The target was Polymerase beta nucleotidyltransferase domain-containing protein.

Target sequence: MSLPDKNRFGLTARDMQTLREIFDQYPEVKTVVVFGSRAKGTFAAGSDIDLAIMDRLKSEDVIRRIKSALDDSTLPYFVDLVGYHFLQDAAFKEHIDRVGVDLFCRGN

Starting antibody Fv, numbered sequentially along each chain: VH: QVQLVQSGAEVKKPGASVKVSCKAFGYTFNTFLIHWVRQAPGQGLEWVGWITYISGKTNYAQKFQGRVTMTRDTSISTAYMELSRLRSDDTAVYYCARQDLDNISDDIWGQGTMVTVSS VL: DIQMTQSPSSVSASVGDRVTIACRASESVNYFFNWYQQRPGKAPQLLIYAISSLQSGVPSRFSGSGSGTDFTLTINSLQPEDFATYYCQQDIEGLITFGGGTKLEIK

Co-folded model of the target and the binder:
């Protein structure tokens, strides 16, 4: 039995398209990394998607708007979205630095 | 079609450094890793580390921490691996390989670069 | 780190034989498990990805199976071009580990 191919994070092409379309609406977001179980390859079928926006944003407002768009989308997963530079916990930042893998990069 | 072309063979003395390049032709994706894998003569494959091509984030095997540096120059589609404080057991063929994070069946390897460390 | 143990380290076989190569991981491995073929003097090539999926152009005489810690590569009806070294490989936590390799030689 073969299911549609999933990427390195266990996400389908449709899942990735949904994520990219949402992030594309926000030009100030240029780098999003995945962390947690999907970055590590230890995820279960229904695991959350843990994402960090790596850009220096003026405020958390854009994070809240993206989170709302993700919640309203057809994604069958909860998305835990954080802004890296708003995090106060050095250990959490170190975790993202150590395990984070590029999911979305706006570049050449 | 994507092709990885590596720099030529190197002969080094113990204590020196070597920098191997890996140039990509035909690249079309922005969410991939460049791995470095070495193989000593007559031996198996040994992973050295990876670099994310666009962001430049690195992850090194513990054995090479403190001696290896991986970089890239996206303007010329080239990744680099520098290994310092060379010793004779670093003699190996060093391969670069691309991992596409969205298409896990992609399999693109460079031709390998022989690095010989001898007195 | 996950240790990958391949067995046997070498095998002698004849054209037409069936060969099975085993790979055991020290910890449970998910579907990020691959097999590589390396012909003498060449870079490794992906043979099987995600445990059992054949790479494009790989003949159906190759198959991969397994789960958890135990994986196998099977070659049915060996051909002259199959005499090479085979490596298992996993990717978990962003760390790559290769097995020690299995050299398949003509008897």
């Amino acid at each position: 039995m073969s299911l549609p191919d999933k990427n390195r994070f266990g996400l389908t092409a449709r899942d990735m398209q949904t994520l990219r379309e949402i992030f594309d609406q926000y030009p100030e977001v240029k780098t999003v990394v995945v962390f947690g179980s999907r970055a590590k390859g230890t995820f279960a079928a229904g695991s959350d998607i843990d994402l960090a926006i790596m850009d220096r944003l003026k405020s958390e407002d854009v994070i809240r708007r993206i989170k709302s768009a993700l919640d309203d989308s057809t994604l069958p997963y909860f998305v835990d979205l954080v802004g890296y530079h708003f995090l106060q916990d050095a250990a959490f930042k170190e975790h993202i630095d150590r395990v984070g893998v590029d999911l979305f990069c706006r570049g050449n | 079609q994507v092709q990885l072309v590596q720099s030529g063979a190197e002969v080094k003395k113990p204590g020196a450094s070597v920098k191997v390049s890996c140039k990509a032709f035909g690249y079309t994706f922005n969410t991939f890793l460049i791995h470095w894998v070495r193989q000593a003569p007559g031996q198996g494959l040994e992973w050295v580390g990876w670099i994310t091509y666009i962001s430049g984030k690195t992850n090194y095997a513990q054995k090479f921490q403190g001696r290896v540096t991986m970089t890239r120059d996206t303007s010329i589609s080239t990744a680099y691996m520098e290994l310092s404080r060379l010793r004779s057991d670093d003699t190996a063929v060093y391969y670069c390989a691309r991992q596409d994070l969205d298409n896990i069946s992609d399999d693109i390897w460079g031709q390998g670069t022989m690095v010989t460390v001898s007195s | 780190d996950i240790q990958m143990t391949q067995s046997p380290s070498s095998v002698s076989a004849s054209v037409g034989d069936r060969v099975t190569i085993a790979c055991r991981a020290s910890e449970s491995v998910n579907y990020f498990f691959n097999w590589y073929q390396q012909r003498p003097g060449k870079a490794p090539q992906l043979l099987i990805y995600a445990i059992s999926s054949l790479q494009s152009g790989v003949p159906s005489r190759f198959s991969g199976s397994g789960s958890g810690t135990d994986f196998t590569l099977t070659i049915n009806s060996l051909q002259p071009e199959d005499f090479a070294t085979y490596y298992c490989q996993q990717d978990i936590e962003g760390l790559i580990t290769f097995g020690g390799g299995t050299k398949l030689e003509i008897k």

All structures were model-generated, and their binding effects were predicted by scoring rather than measured.

## Round 1: light Y49E

The starting design served as the first reference. Light Y49E put an acid in place of a framework tyrosine that had no consistent contact with the target. The variant ranked far worse, and the model could not place it confidently. No direct contact explained this, though the tyrosine may have supported the nearby binding loops.

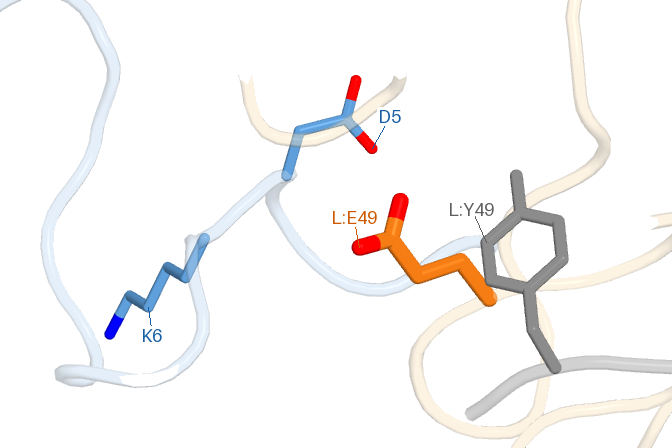
Light Y49E near target D5 and K6, with the old side chain gray, the new one orange and target residues blue. Each close-up shows one of several predicted models, with close polar atoms joined by dashes; the text follows the consensus of the predictions, so the two can differ.

## Round 2: heavy D102S

In CDR-H3, heavy D102S removed an aspartate that hydrogen-bonded to target N7 and formed a salt bridge with target R20. Predicted affinity was much lower, and no reliable binding pose emerged. Serine can hydrogen-bond but carries no charge, so losing the pairing with arginine was a likely cause.

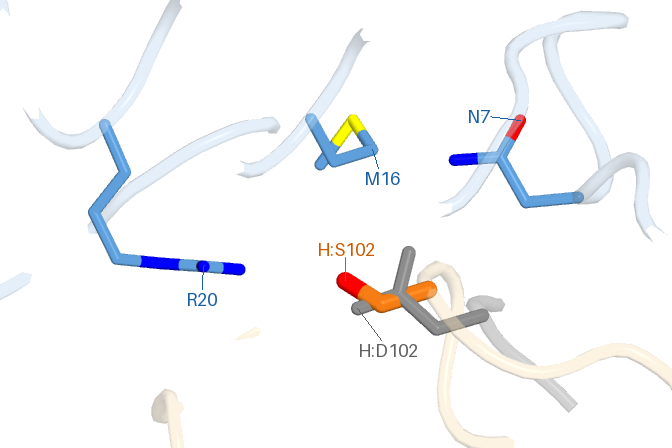
Heavy D102S with target N7, M16 and R20.

## Round 3: light E93R

Light E93R reversed the charge of a CDR-L3 residue that lay against target K40 and shared a backbone-to-backbone hydrogen bond with it. The edit was predicted to destabilize the complex severely. The new contacts were uncertain, but an arginine beside a lysine would plausibly be repelled.

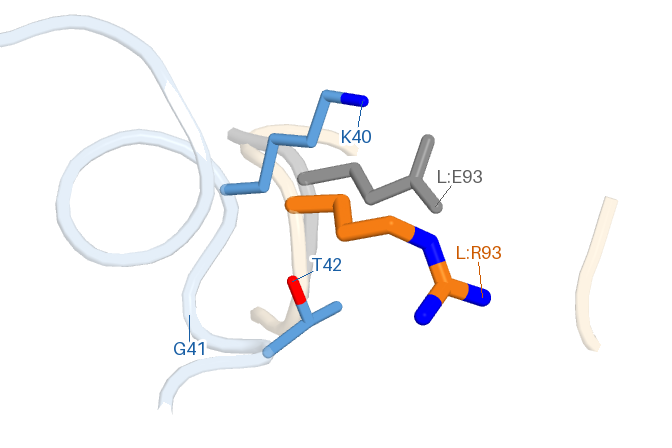
Light E93R, overlaid on the reference pose, with target K40, G41 and T42.

## Round 4: heavy D102E

Heavy D102E kept the negative charge facing target N7 and R20 while lengthening the side chain by one carbon. This variant was far inferior by the score and had no dependable pose. Together with round 2, it suggested that the site needed aspartate's short reach as well as its charge.

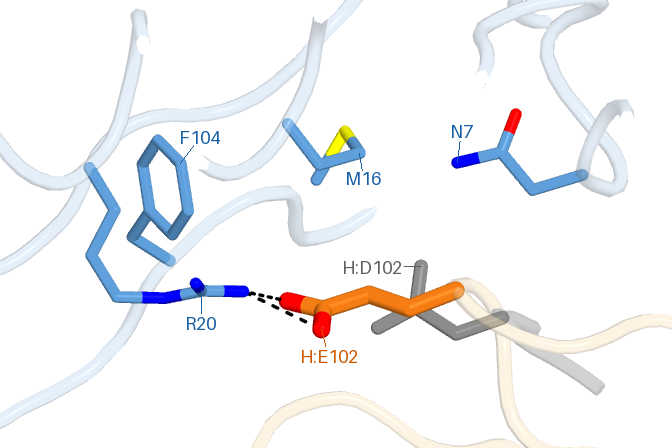
Heavy D102E with target N7, M16, R20 and F104.

## Round 5: heavy K57W

Heavy K57W replaced a CDR-H2 lysine that hydrogen-bonded to the backbone of target D97 and rested on target G100. It ranked worse than the reference. The tryptophan settled against target M54 and D97 without the hydrogen bond, and its larger surface apparently did not make up for losing a flexible, positive group near an acid.

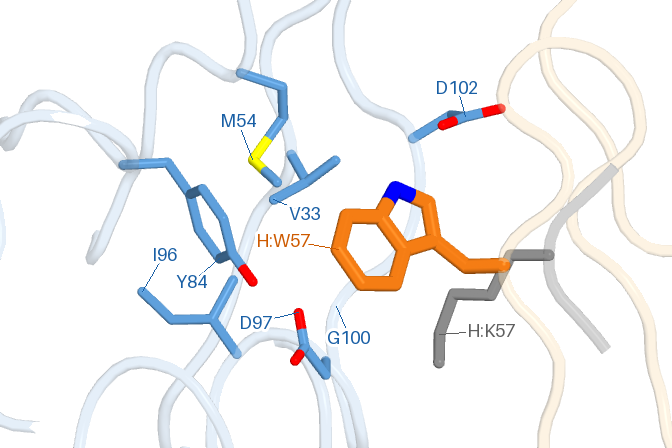
Heavy K57W among target residues including M54, D97 and G100.

## Round 6: heavy D102S/light E93G

Heavy D102S/light E93G removed two acids, the first paired with target N7 and R20 and the second touching target K40. By the model, the variant was much less likely to bind, and its placement was unresolved. The serine edit had been very costly alone, so the glycine's share could not be judged.

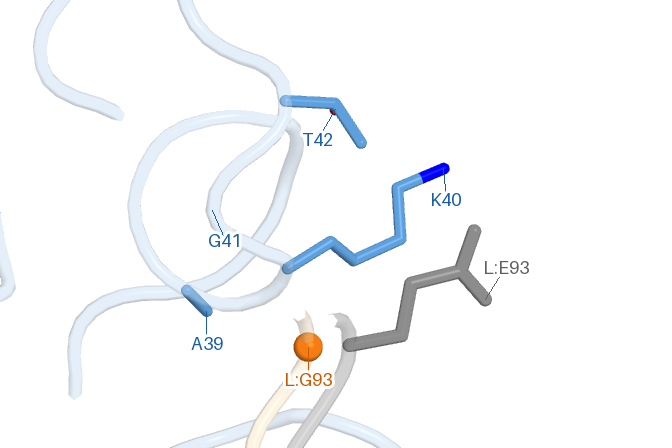
Light E93G with target A39, K40, G41 and T42.

## Round 7: light Y31E/F32S

Light Y31E/F32S exchanged two CDR-L1 rings for polar side chains. The tyrosine had touched target F43, and the phenylalanine target R8, G41 and F43. Predicted affinity fell sharply, with no trustworthy pose. Lost aromatic packing was a reasonable explanation, although this round could not separate the two edits.

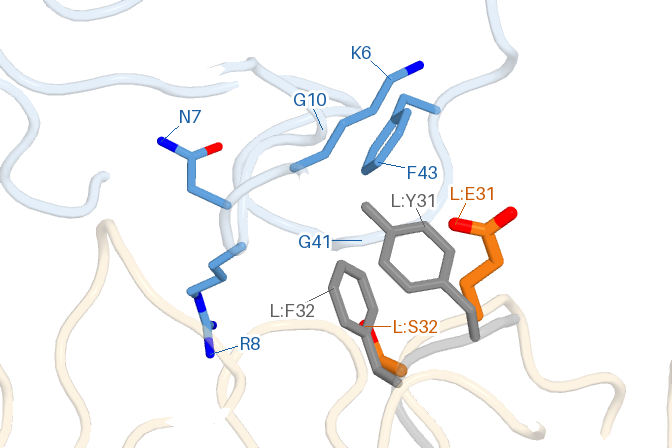
Light Y31E/F32S near target residues including R8, G41 and F43.

## Round 8: heavy L101G/light E93I

Heavy L101G/light E93I altered both CDR3 loops. The leucine had nestled against target R8, F9 and V101, its backbone hydrogen-bonded to that of R8, while the glutamate had contacted target K40. The pair ranked far worse and could not be positioned reliably. Glycine may have left a cavity and loosened the loop, but the loss of the light-chain acid could also have mattered.

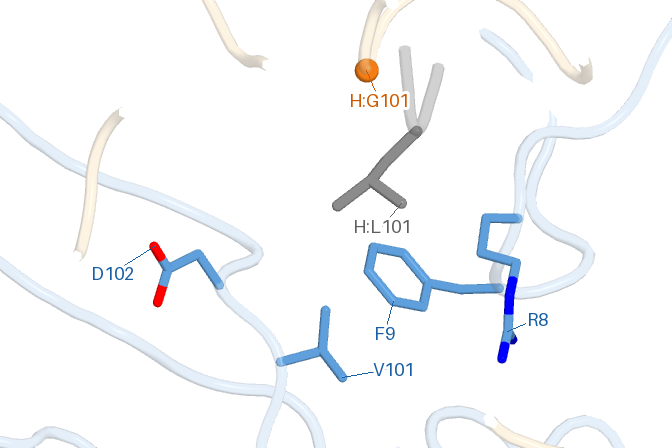
Heavy L101G, overlaid on the reference pose, with target R8, F9, V101 and D102.

## Round 9: light F32E

Light F32E changed only the ring that lay against target R8, G41 and F43. It was predicted to destabilize the complex greatly, leaving the binding geometry uncertain. An acid might seem a natural partner for target R8, but arginine also offers a flat face and a carbon stem, which a ring probably covered better.

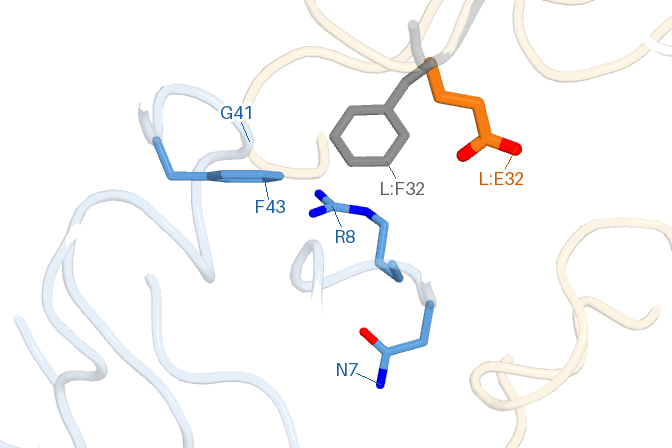
Light F32E, overlaid on the reference pose, with target N7, R8, G41 and F43.

## Round 10: heavy T31V

In CDR-H1, heavy T31V swapped a hydroxyl for a methyl on a residue touching target L103. The variant ranked better and became the reference. The valine lay against target D102 instead. Because threonine and valine have nearly the same shape, the gain may have reflected a preference for a nonpolar surface here.

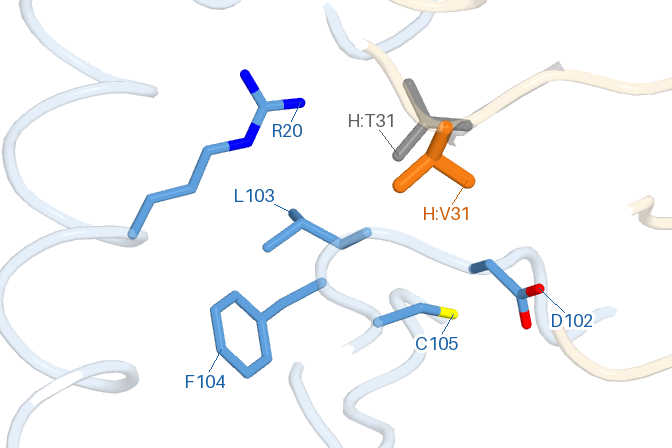
Heavy T31V with target R20, D102, L103, F104 and C105.

## Round 11: heavy I104L

Heavy I104L moved the branch point of a CDR-H3 side chain that, in the new reference, touched target N7 and R8. Predicted affinity was higher, and the edit was carried forward with heavy T31V. Leucine kept both partners, while heavy K57 gained a hydrogen bond to the backbone of target R98. The altered shape may have let the interface settle more snugly.

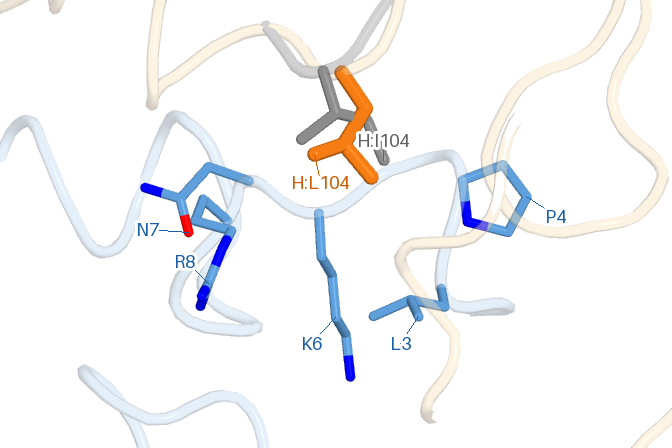
Heavy I104L with target L3, P4, K6, N7 and R8.

## Round 12: heavy L101Q/D102K

Heavy L101Q/D102K put a polar residue where leucine had met target R8 and F9, and reversed the charge facing target N7 and R20. The result was far inferior by the score, with no convincing pose. Repulsion between lysine and target R20 would fit the earlier sensitivity of heavy D102, though the glutamine's effect was not isolated.

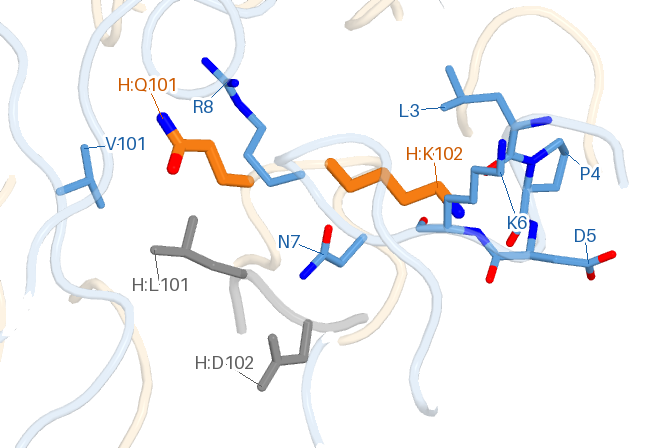
Heavy L101Q/D102K, overlaid on the reference pose, near target residues including N7, R8 and V101.

## Round 13: light Y31I/F33L

Light Y31I/F33L made two CDR-L1 aromatics aliphatic. In this reference the tyrosine touched target L3, and the phenylalanine had no lasting target contact. The pair was predicted to stabilize the complex, and both edits joined the reference.

Light I31 still met target L3, and light L33 still lacked a steady partner. Elsewhere, heavy W50 and T52 gained packing against target V101, and heavy K57 traded its bond to the target R98 backbone for a salt bridge with target D97. The benefit may therefore have come from a reseating of the antibody, and neither edit could be credited alone.

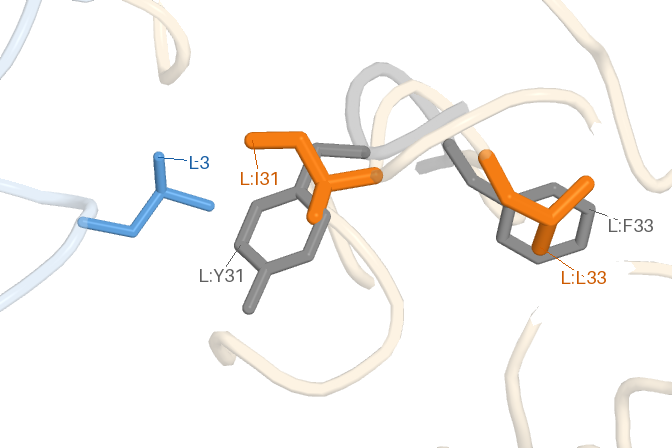
Light Y31I/F33L with target L3.

## Round 14: heavy T52E/light F32T

Heavy T52E/light F32T changed a CDR-H2 threonine resting on target V101 and the ring contacting target R8, G41 and F43. The model judged this variant much less likely to bind and gave it no firm placement. A charge beside nonpolar valine, the missing ring, or both could have been responsible.

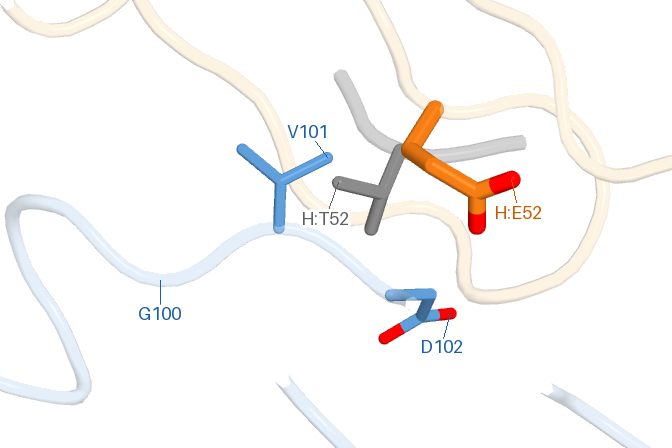
Heavy T52E with target G100, V101 and D102.

## Round 15: light D91S

Light D91S neutralized a CDR-L3 aspartate that held target R8 through a salt bridge, packing and a backbone hydrogen bond. Predicted affinity was essentially unchanged, so the reference kept its aspartate. Serine preserved the backbone bond and made another hydrogen bond to target R8, while light I92 gained contact with target T42. These contacts may have offset the lost salt bridge.

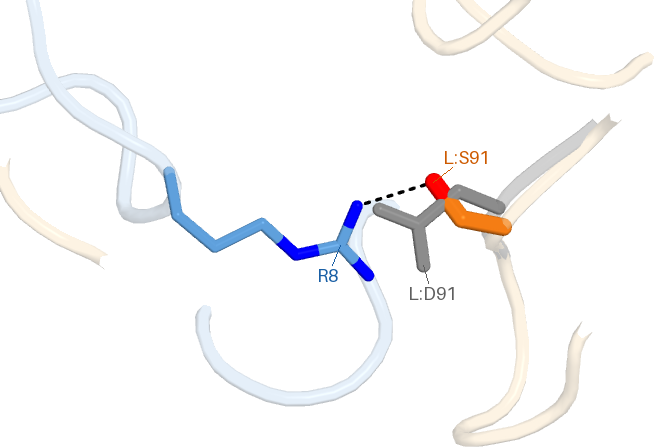
Light D91S with target R8.

## Round 16: heavy F29Y/light F32E

Heavy F29Y/light F32E added a hydroxyl to a CDR-H1 ring that only grazed target N108, and replaced the ring against target R8, G41 and F43 with an acid. The variant ranked far worse.

The tyrosine found no steady partner, and the glutamate merely brushed target R8. Heavy T52 and K57 lost their packing on target V101 and D97, respectively, and light D91 lost its backbone hydrogen bond to target R8. Light F32E was the likelier cause, given its effect alone in round 9.

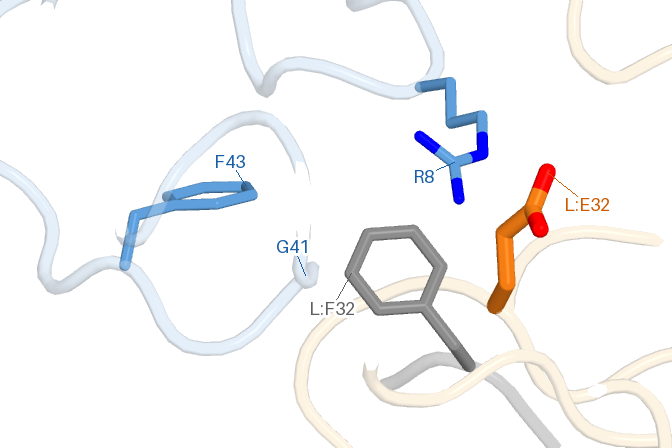
Light F32E with target R8, G41 and F43.

## The final design and what the predictions favored

The best design combined heavy T31V/I104L with light Y31I/F33L. It ranked far better than the start, and its interface was predicted with confidence.

Final sequence: VH: QVQLVQSGAEVKKPGASVKVSCKAFGYTFNVFLIHWVRQAPGQGLEWVGWITYISGKTNYAQKFQGRVTMTRDTSISTAYMELSRLRSDDTAVYYCARQDLDNLSDDIWGQGTMVTVSS VL: DIQMTQSPSSVSASVGDRVTIACRASESVNIFLNWYQQRPGKAPQLLIYAISSLQSGVPSRFSGSGSGTDFTLTINSLQPEDFATYYCQQDIEGLITFGGGTKLEIK

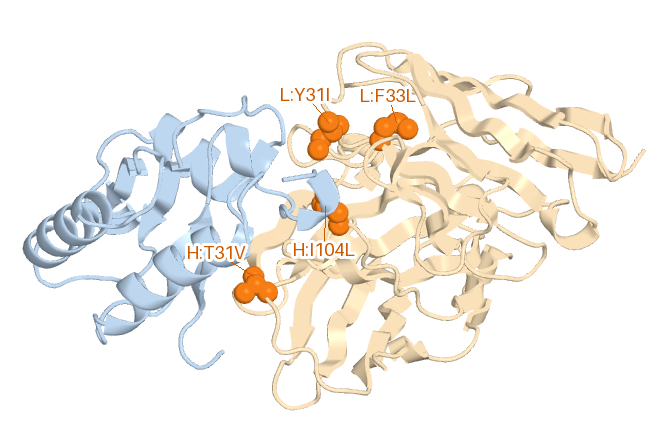
The whole final complex, with the target pale blue, the binder pale orange and side chains that differ from the start as orange spheres.

The predictions favored surrounding target R8 with an aromatic ring at light 32 and leucines at heavy 101 and 104, although heavy 101 was never edited alone. Light 91 also engaged that arginine, with aspartate and serine serving about equally.

Other charged positions appeared less forgiving. The model preferred aspartate at heavy 102 for target N7 and R20, glutamate at light 93 for target K40, and lysine at heavy 57 for target D97, each forming a salt bridge in the final complex. It also favored valine at heavy 31 and, as a pair, isoleucine and leucine at light 31 and 33. Uncharged heavy L33, W50 and T52 covered target V101.

By these predictions, the edits to avoid were neutralizing or lengthening heavy D102, reversing the charge of light E93, making light F32 polar, and putting tryptophan at heavy 57. An acid in place of framework light Y49 was also strongly disfavored, even though that tyrosine had no steady contact with the target.